# Substitutions in a minibinder against acetylglutamate kinase

The binder covered a mostly helical surface of acetylglutamate kinase from Bacillota. One stretch of the target offered isoleucine, leucine and phenylalanine side chains bordered by charged residues, and a segment near the C-terminus added more phenylalanines, a serine and an alanine. Nothing was measured in the lab: structures and outcomes alike were computational predictions.

Target sequence: MRTLWEQHVAWTRMTIISIAEGLADEEQTTKRLLRNVPDMGAIFRLFYGNQVAARFETLFRDHLVLAAQLVKAAKAGDDAKVAEINKKWYANADELAKFFSSINPYWPENEMKKMLYEHLDMTKAEAIYRLHKDYASDIAAYDRIEQQALAMADMFSQGFMKQFPSAFNA

Starting minibinder, 84 residues: MTRRERRVIAQIARNVRELARLDPNRFSEEELRRAQADLVRSLLYVLQNADPDDEDARALLLDIADTFQAVRRAYRAAQRRRRQ

Folding the sequences together gives this model.
């Protein structure tokens, strides 16, 4: 799990930079970030089957798309659009937290929601620092985002190990 | 992807195919437990090392998942029989 969550936050940062700086690679960077969806989905498919994996992939893809849309709206200075997308982004986090708690009792909804909100808050701060050319704060924010992502990865991994102990005990 | 990684993935594919052909209810609870752990490790190896656009790799990920589900159903059934 740690490798996938590391890739998630790294490619999210690269996508933010591509959008904020108007780089020609934005489409390709976004495509690479979206690969995270089926990669993580394969793990959910292993443990929970196709229907659960499809639901995860839908919710997680929406999560990534809303993040990219938020950065684009913020770059354009469209405050009304930013507010609209931000509301959808946190509503998506609510749906993710509910989904995770529905499939694994070791992922309580309130704890998942708290971690997701923290992740969203920090990712938003990273994007704002980049858009304002505050590169030192942007880089410091990423260090915190990476640490939190590894904690999230560990929570997901512990939930898998606790729900499926026979799959991890040699 | 290196030549070594390609050979390991090919071996995983062979092992999963053989396991999928067998009736998992004929295995002991311990064999089913070990198979679950092996399938998890196999999935992670393929995810880490295979080309995500490779159709054979994508098919293998699905085969691993299907086989895990069948093995786990048999494992849980074996656990219920032991309790009775």
């Amino acid at each position: 799990m740690r490798t996938l969550w590391e890739q998630h936050v790294a490619w999210t940062r690269m996508t933010i930079i591509s959008i904020a700086e108007g780089l020609a690679d934005e489409e390709q960077t976004t495509k690479r970030l979206l690969r995270n969806v089926p990669d993580m989905g394969a793990i959910f498919r292993l443990f929970y089957g196709n229907q659960v994996a499809a639901r995860f992939e839908t919710l997680f893809r929406d999560h990534l798309v809303l993040a990219a849309q938020l950065v684009k709206a913020a770059k354009a200075g469209d405050d009304a659009k930013v507010a609209e997308i931000n509301k959808k982004w946190y509503a998506n986090a609510d749906e993710l937290a509910k989904f995770f708690s529905s499939i694994n009792p070791y992922w309580p909804e309130n704890e998942m929601k708290k971690m997701l909100y923290e992740h969203l808050d920090m990712t938003k701060a990273e994007a704002i620092y980049r858009l304002h050319k505050d590169y030192a704060s942007d880089i410091a924010a990423y260090d915190r985002i990476e640490q939190q992502a590894l904690a999230m990865a560990d929570m997901f991994s512990q939930g898998f190990m606790k729900q499926f102990p026979s799959a991890f005990n040699a | 992807m290196t030549r070594r990684e390609r050979r390991v993935i090919a071996q995983i594919a062979r092992n999963v195919r053989e396991l999928a052909r067998l009736d998992p209810n004929r295995f002991s609870e311990e064999e089913l437990r070990r198979a679950q752990a092996d399938l998890v490790r196999s999935l992670l190896y393929v995810l880490q090392n295979a080309d995500p656009d490779d159709e054979d790799a994508r098919a293998l990920l699905l085969d691993i998942a299907d086989t895990f589900q069948a093995v786990r159903r048999a494992y849980r059934a074996a656990q219920r029989r032991r309790r009775q």

The binder met this surface mainly with its second and third helices. Each variant was made from, and compared with, the best design so far, called the template. All substitutions were in the binder.

## p.Ile64Phe

Predicted binding was greatly reduced by p.Ile64Phe. Both side chains at this helix 3 position only grazed target Leu46. Elsewhere, binder Val40 lost its packing against that leucine, while binder Leu43 and Leu47 gained target Ala42 and Asp39, respectively. The larger ring may have shifted how the helices sat.

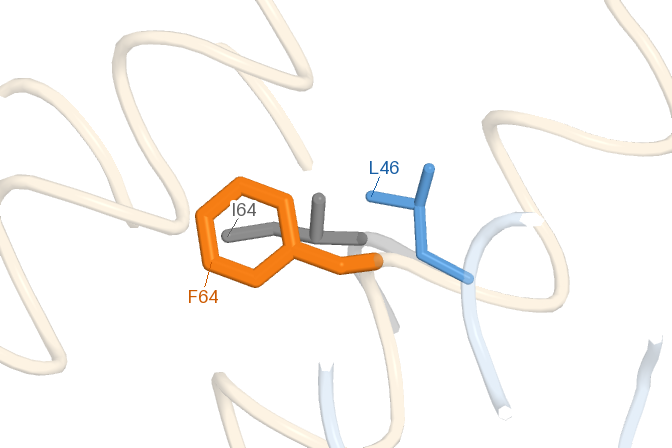
Close-up of p.Ile64Phe, with the old side chain gray, the new one orange and target Leu46 blue. Each close-up shows one of several predicted models, with close polar atoms joined by dashes; only those that persist from model to model count as bonds in the text.

## p.Phe68Leu and p.Arg72Pro

Together, p.Phe68Leu and p.Arg72Pro sharply reduced predicted binding. In helix 3, Phe68 had rested on target Leu46, Phe47 and Ala167, while binder Arg72 had touched target Phe164 and hydrogen-bonded to Ser166. The variant could not be placed reliably. Losing the ring or distorting the helix with proline could each have been responsible.

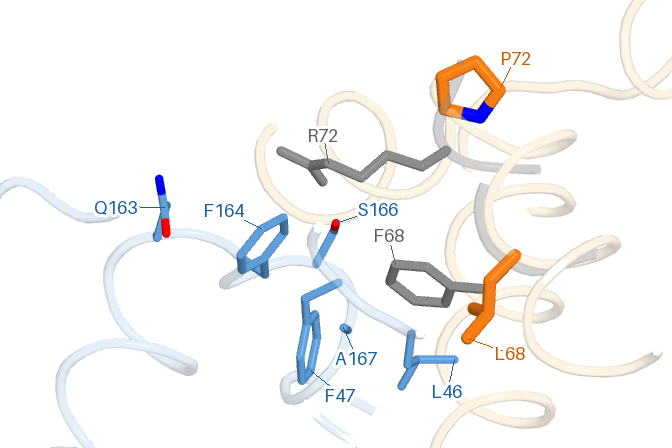
p.Phe68Leu and p.Arg72Pro laid onto the template's pose, near target Leu46, Phe47, Phe164, Ser166 and Ala167.

## p.Ile64Thr

With p.Ile64Thr, predicted binding was greatly reduced, and no dependable binding arrangement emerged. The isoleucine's marginal contact with target Leu46 did not explain this. Since a larger aromatic and a smaller polar residue both fared badly, Ile64 may have supported the binder's own helical packing.

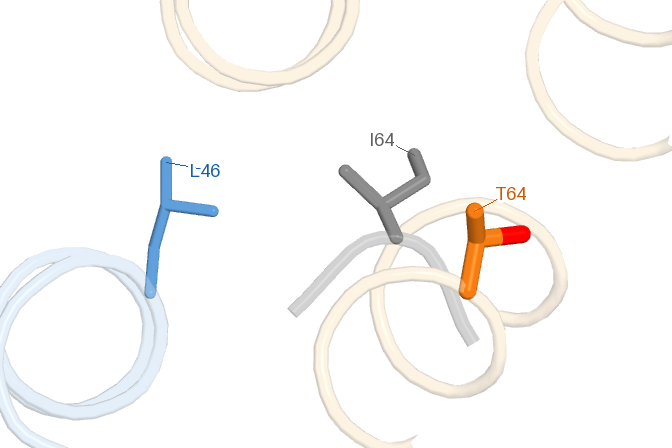
p.Ile64Thr beside target Leu46.

## p.Leu43Val

The substitution p.Leu43Val reduced predicted binding. From helix 2, the leucine had spanned target Ile43 and Leu46, whereas valine reached only the latter and gained nothing in exchange. The shorter side chain, branched close to the backbone, probably covered this hydrophobic patch less well.

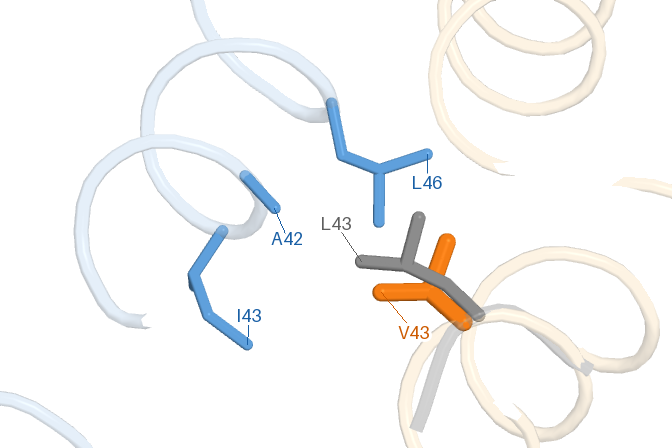
p.Leu43Val with target Ala42, Ile43 and Leu46.

## p.Leu43Lys

At the same position, p.Leu43Lys reduced predicted binding severely. The complex became too uncertain for contacts to be read. Lysine has enough length, but it would probably have brought a poorly solvated charge against target Ile43 and Leu46, where leucine had lain.

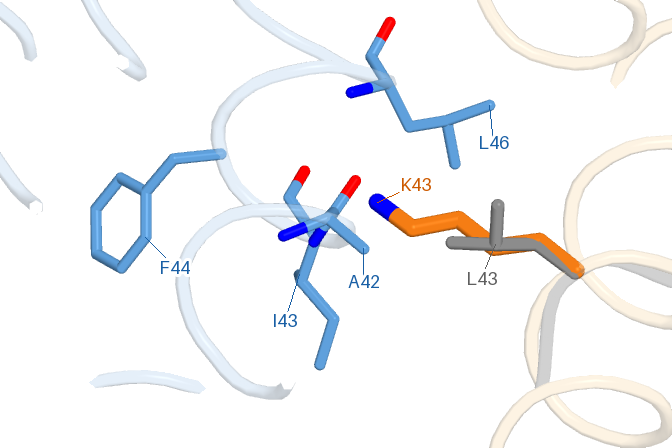
p.Leu43Lys superimposed on the template's pose, with target Ala42, Ile43, Phe44 and Leu46.

## p.Arg72Tyr

Predicted binding improved with p.Arg72Tyr. This helix 3 position kept its packing against target Phe164 but gave up the hydrogen bond to Ser166, a target residue against which binder Gln36 now packed. Binder Arg33 lost its hydrogen bond to the backbone of target Asn169, and binder Ala37 loosened from target Ala167. An aromatic partner for the phenylalanine plausibly outweighed these losses. This variant became the template.

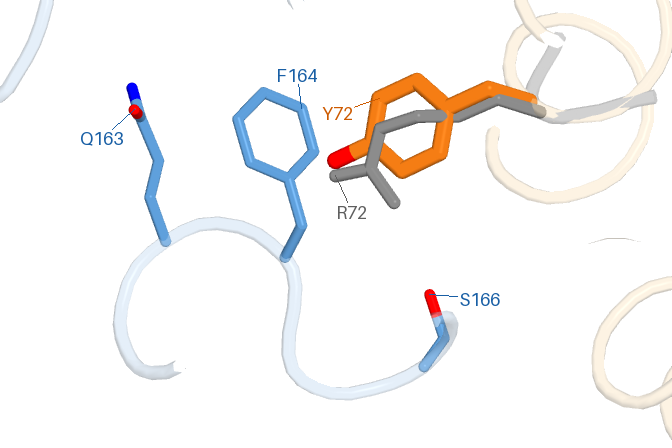
p.Arg72Tyr with target Gln163, Phe164 and Ser166.

## p.Ala37Met and p.Gln69Phe

Combining p.Ala37Met with p.Gln69Phe greatly reduced predicted binding and left the binder's placement uncertain. Ala37 in helix 2 had only brushed target Ala167, but Gln69 in helix 3 had hydrogen-bonded to the backbone of target Leu46 and Phe47. A phenylalanine side chain cannot make those bonds, and methionine may have been too bulky; their effects were not separated.

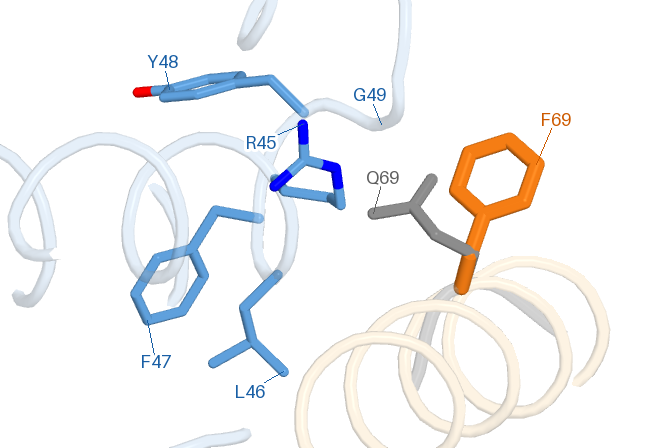
p.Gln69Phe laid onto the template's pose, beside target Arg45 through Gly49.

## p.Leu44Phe and p.Ala70Arg

The pair p.Leu44Phe and p.Ala70Arg improved predicted binding. In helix 2, Leu44 had scarcely reached target Ile43, whereas phenylalanine packed against it. Position 70 in helix 3 made no lasting target contact with either side chain. Added hydrophobic coverage was the more visible explanation, although an indirect contribution from the arginine remained possible. Both substitutions were carried forward.

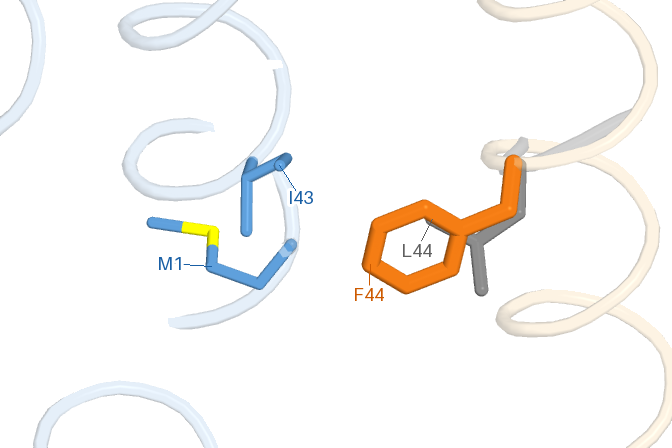
p.Leu44Phe with target Met1 and Ile43.

## p.Leu62Arg

Predicted binding was essentially unchanged by p.Leu62Arg. The helix 3 leucine had leaned on target Arg45, and its replacement made no persistent contact, suggesting that this packing contributed little. The template kept Leu62.

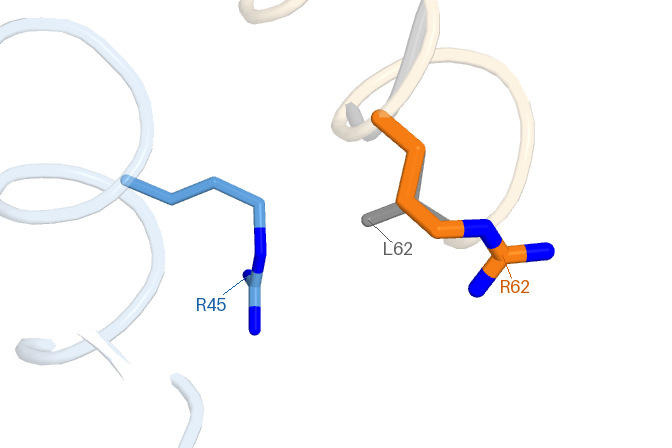
p.Leu62Arg beside target Arg45.

## p.Gln48Asp and p.Pro52Gly

Introducing p.Gln48Asp and p.Pro52Gly improved predicted binding. Gln48 in helix 2 had no stable target contact, and aspartate only skimmed target Thr3. In the following loop, proline had packed against target Arg35, which glycine hardly touched. These contacts did not explain the gain, though a freer loop or altered charge might have helped. Both substitutions entered the template.

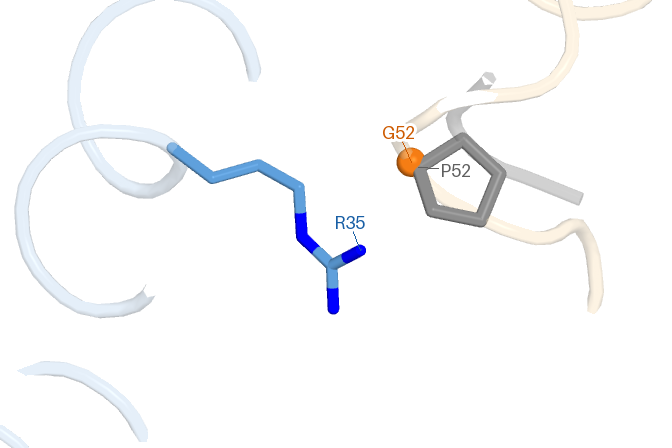
p.Pro52Gly beside target Arg35.

## p.Leu43Ile and p.Asp53Tyr

Predicted binding was sharply reduced by p.Leu43Ile with p.Asp53Tyr, and no trustworthy pose resulted. Binder Leu43 had covered target Ile43 and Leu46, while Asp53 in the binder's loop had no regular target partner. Isoleucine branches near the backbone as valine does and may have fitted poorly, but the tyrosine could also have been responsible.

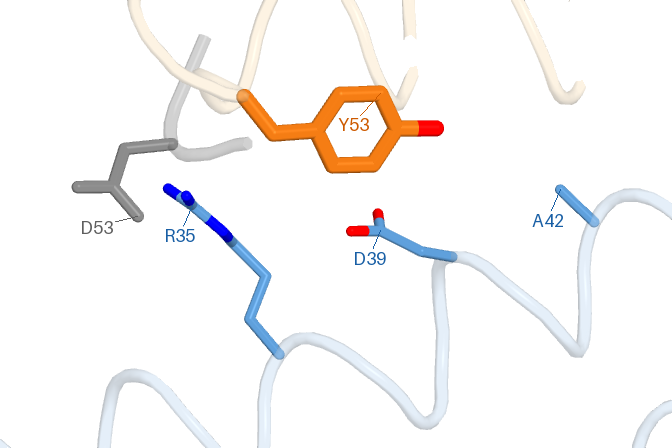
p.Asp53Tyr superimposed on the template's pose, with target Arg35, Asp39 and Ala42.

## p.Ala37Ser and p.Leu43Met

The helix 2 substitutions p.Ala37Ser and p.Leu43Met left predicted binding about unchanged. Serine kept alanine's faint contact with target Ala167 and also grazed Ala170. Methionine retained target Leu46 and exchanged Ile43 for Ala42, while binder Arg58 gained a hydrogen bond to the backbone of target Pro38. A flexible hydrophobic chain apparently could stand in for leucine. Neither substitution was kept.

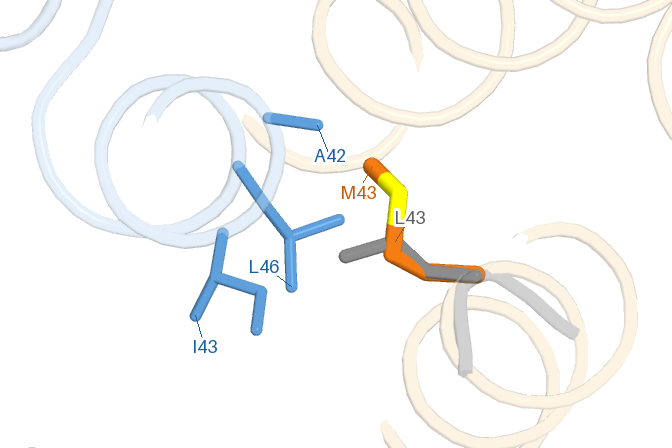
p.Leu43Met with target Ala42, Ile43 and Leu46.

## p.Arg33Ser and p.Leu43Met

With p.Arg33Ser and p.Leu43Met, predicted binding was again effectively unchanged. Serine in helix 2 preserved the arginine's packing against target Ser166 and added hydrogen bonds to that residue's backbone and to target Asn169. Methionine once more lay against target Ala42 and Leu46. The extra bonds brought no net benefit in this pairing, perhaps because water competes for such partners. The template stayed as it was.

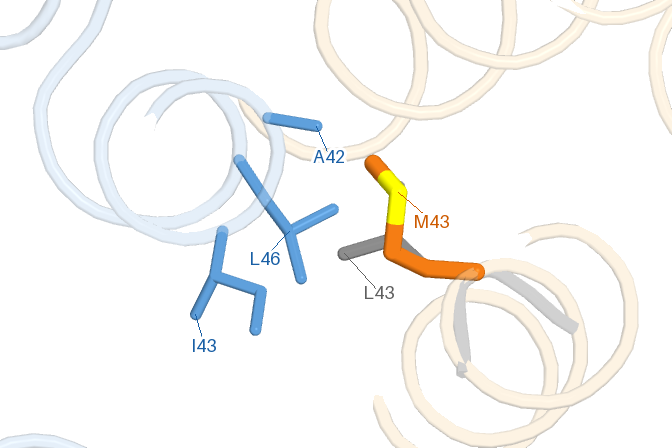
Close-up of p.Leu43Met in this variant, near target Ala42, Ile43 and Leu46.

## p.Arg33Lys and p.Gln36Ile

Pairing p.Arg33Lys with p.Gln36Ile in helix 2 reduced predicted binding. Lysine kept the contact with target Ser166 and added Asn169. Isoleucine held on to target Ala167 but lost glutamine's packing and hydrogen bond with Ser166. Binder Tyr75 gained a hydrogen bond to that serine, while binder Phe68 lost target Ala167. Removing the glutamine's amide was a plausible cause, though it was not tested alone.

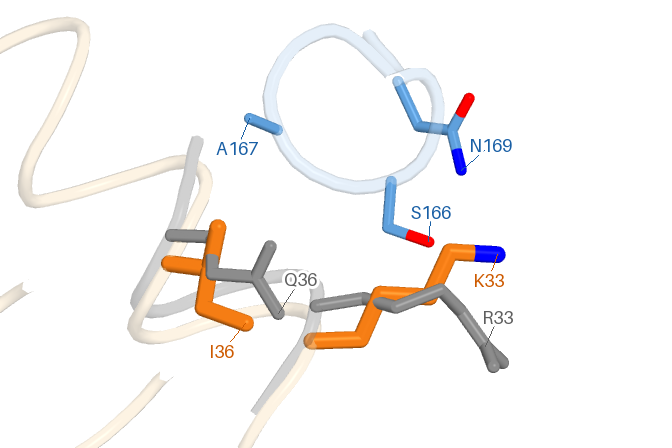
p.Gln36Ile and p.Arg33Lys with target Ser166, Ala167 and Asn169.

## p.Arg21Ala and p.Leu43Tyr

The variant carrying p.Arg21Ala and p.Leu43Tyr had greatly reduced predicted binding. Position 21 in helix 1 had no consistent target contact before or after. Tyrosine packed against target Ala42 and Leu46 and hydrogen-bonded to the alanine's backbone, but no longer against Ile43. Meanwhile, binder Val40 lost target Phe168, and binder Leu47 lost target Asp39 and Ile43. The ring may have wedged helix 2 away, although an effect of the alanine on the binder's fold could not be excluded.

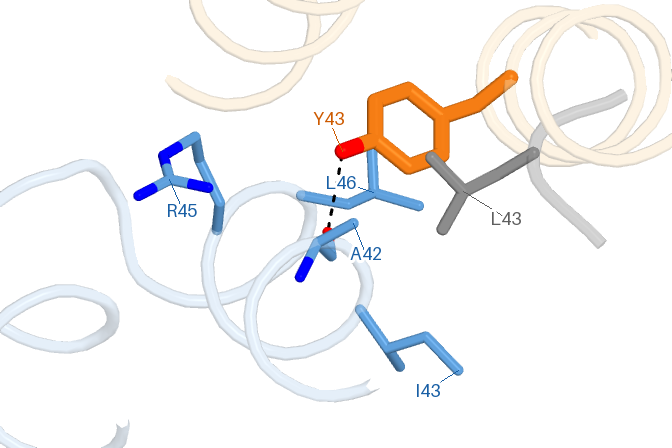
p.Leu43Tyr with target Ala42, Ile43, Arg45 and Leu46.

## p.Phe44Asp

Predicted binding was severely reduced by p.Phe44Asp. The helix 2 phenylalanine had covered target Ile43, and with aspartate the binder had no well-defined placement. A short, charged side chain probably both removed that packing and resisted burial against a nonpolar surface.

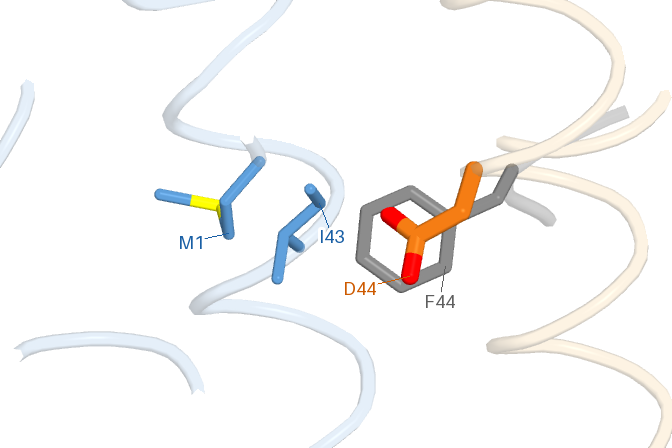
p.Phe44Asp with target Met1 and Ile43.

## The design with p.Leu44Phe, p.Gln48Asp, p.Pro52Gly, p.Ala70Arg and p.Arg72Tyr

The best design overall carried these five substitutions, and its predicted binding was greatly improved over the start. Its interface was modelled with confidence and included a salt bridge between binder Arg58 and target Asp39.

Final sequence: MTRRERRVIAQIARNVRELARLDPNRFSEEELRRAQADLVRSLFYVLDNADGDDEDARALLLDIADTFQRVYRAYRAAQRRRRQ

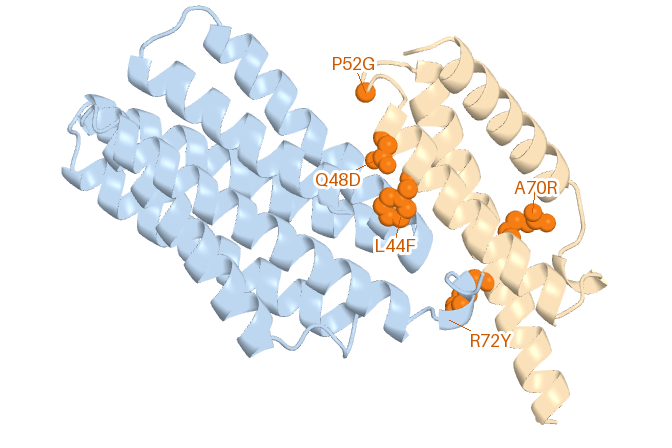
The whole final complex, with the target pale blue, the binder pale orange and the side chains that differ from the start as orange spheres.

## What the predictions favored

The predictions favored hydrophobic coverage of target Ile43, Leu46 and Phe47, supplied by binder Val40, Leu43, Phe44, Leu47, Ala65 and Phe68. Binder position 43 suited leucine and, in paired substitutions, tolerated methionine. Position 64 did best with isoleucine despite little target contact. Tyrosine was preferred to arginine at binder position 72, against target Phe164, whereas binder Phe44, Arg70, Asp48 and Gly52 were introduced only in pairs.

Around this patch, the favored designs kept two amides: binder Gln36 bonded to target Ser166, and binder Gln69 to the backbone of target Leu46 and Phe47. Binder positions 33 and 62 appeared more permissive.

The predictions argued against lysine or valine at binder position 43, aspartate at 44, and phenylalanine or threonine at 64. With less certainty, because the substitutions came in pairs, they also disfavored isoleucine or tyrosine at 43, loss of the ring at 68, proline at 72, and nonpolar replacements for either glutamine.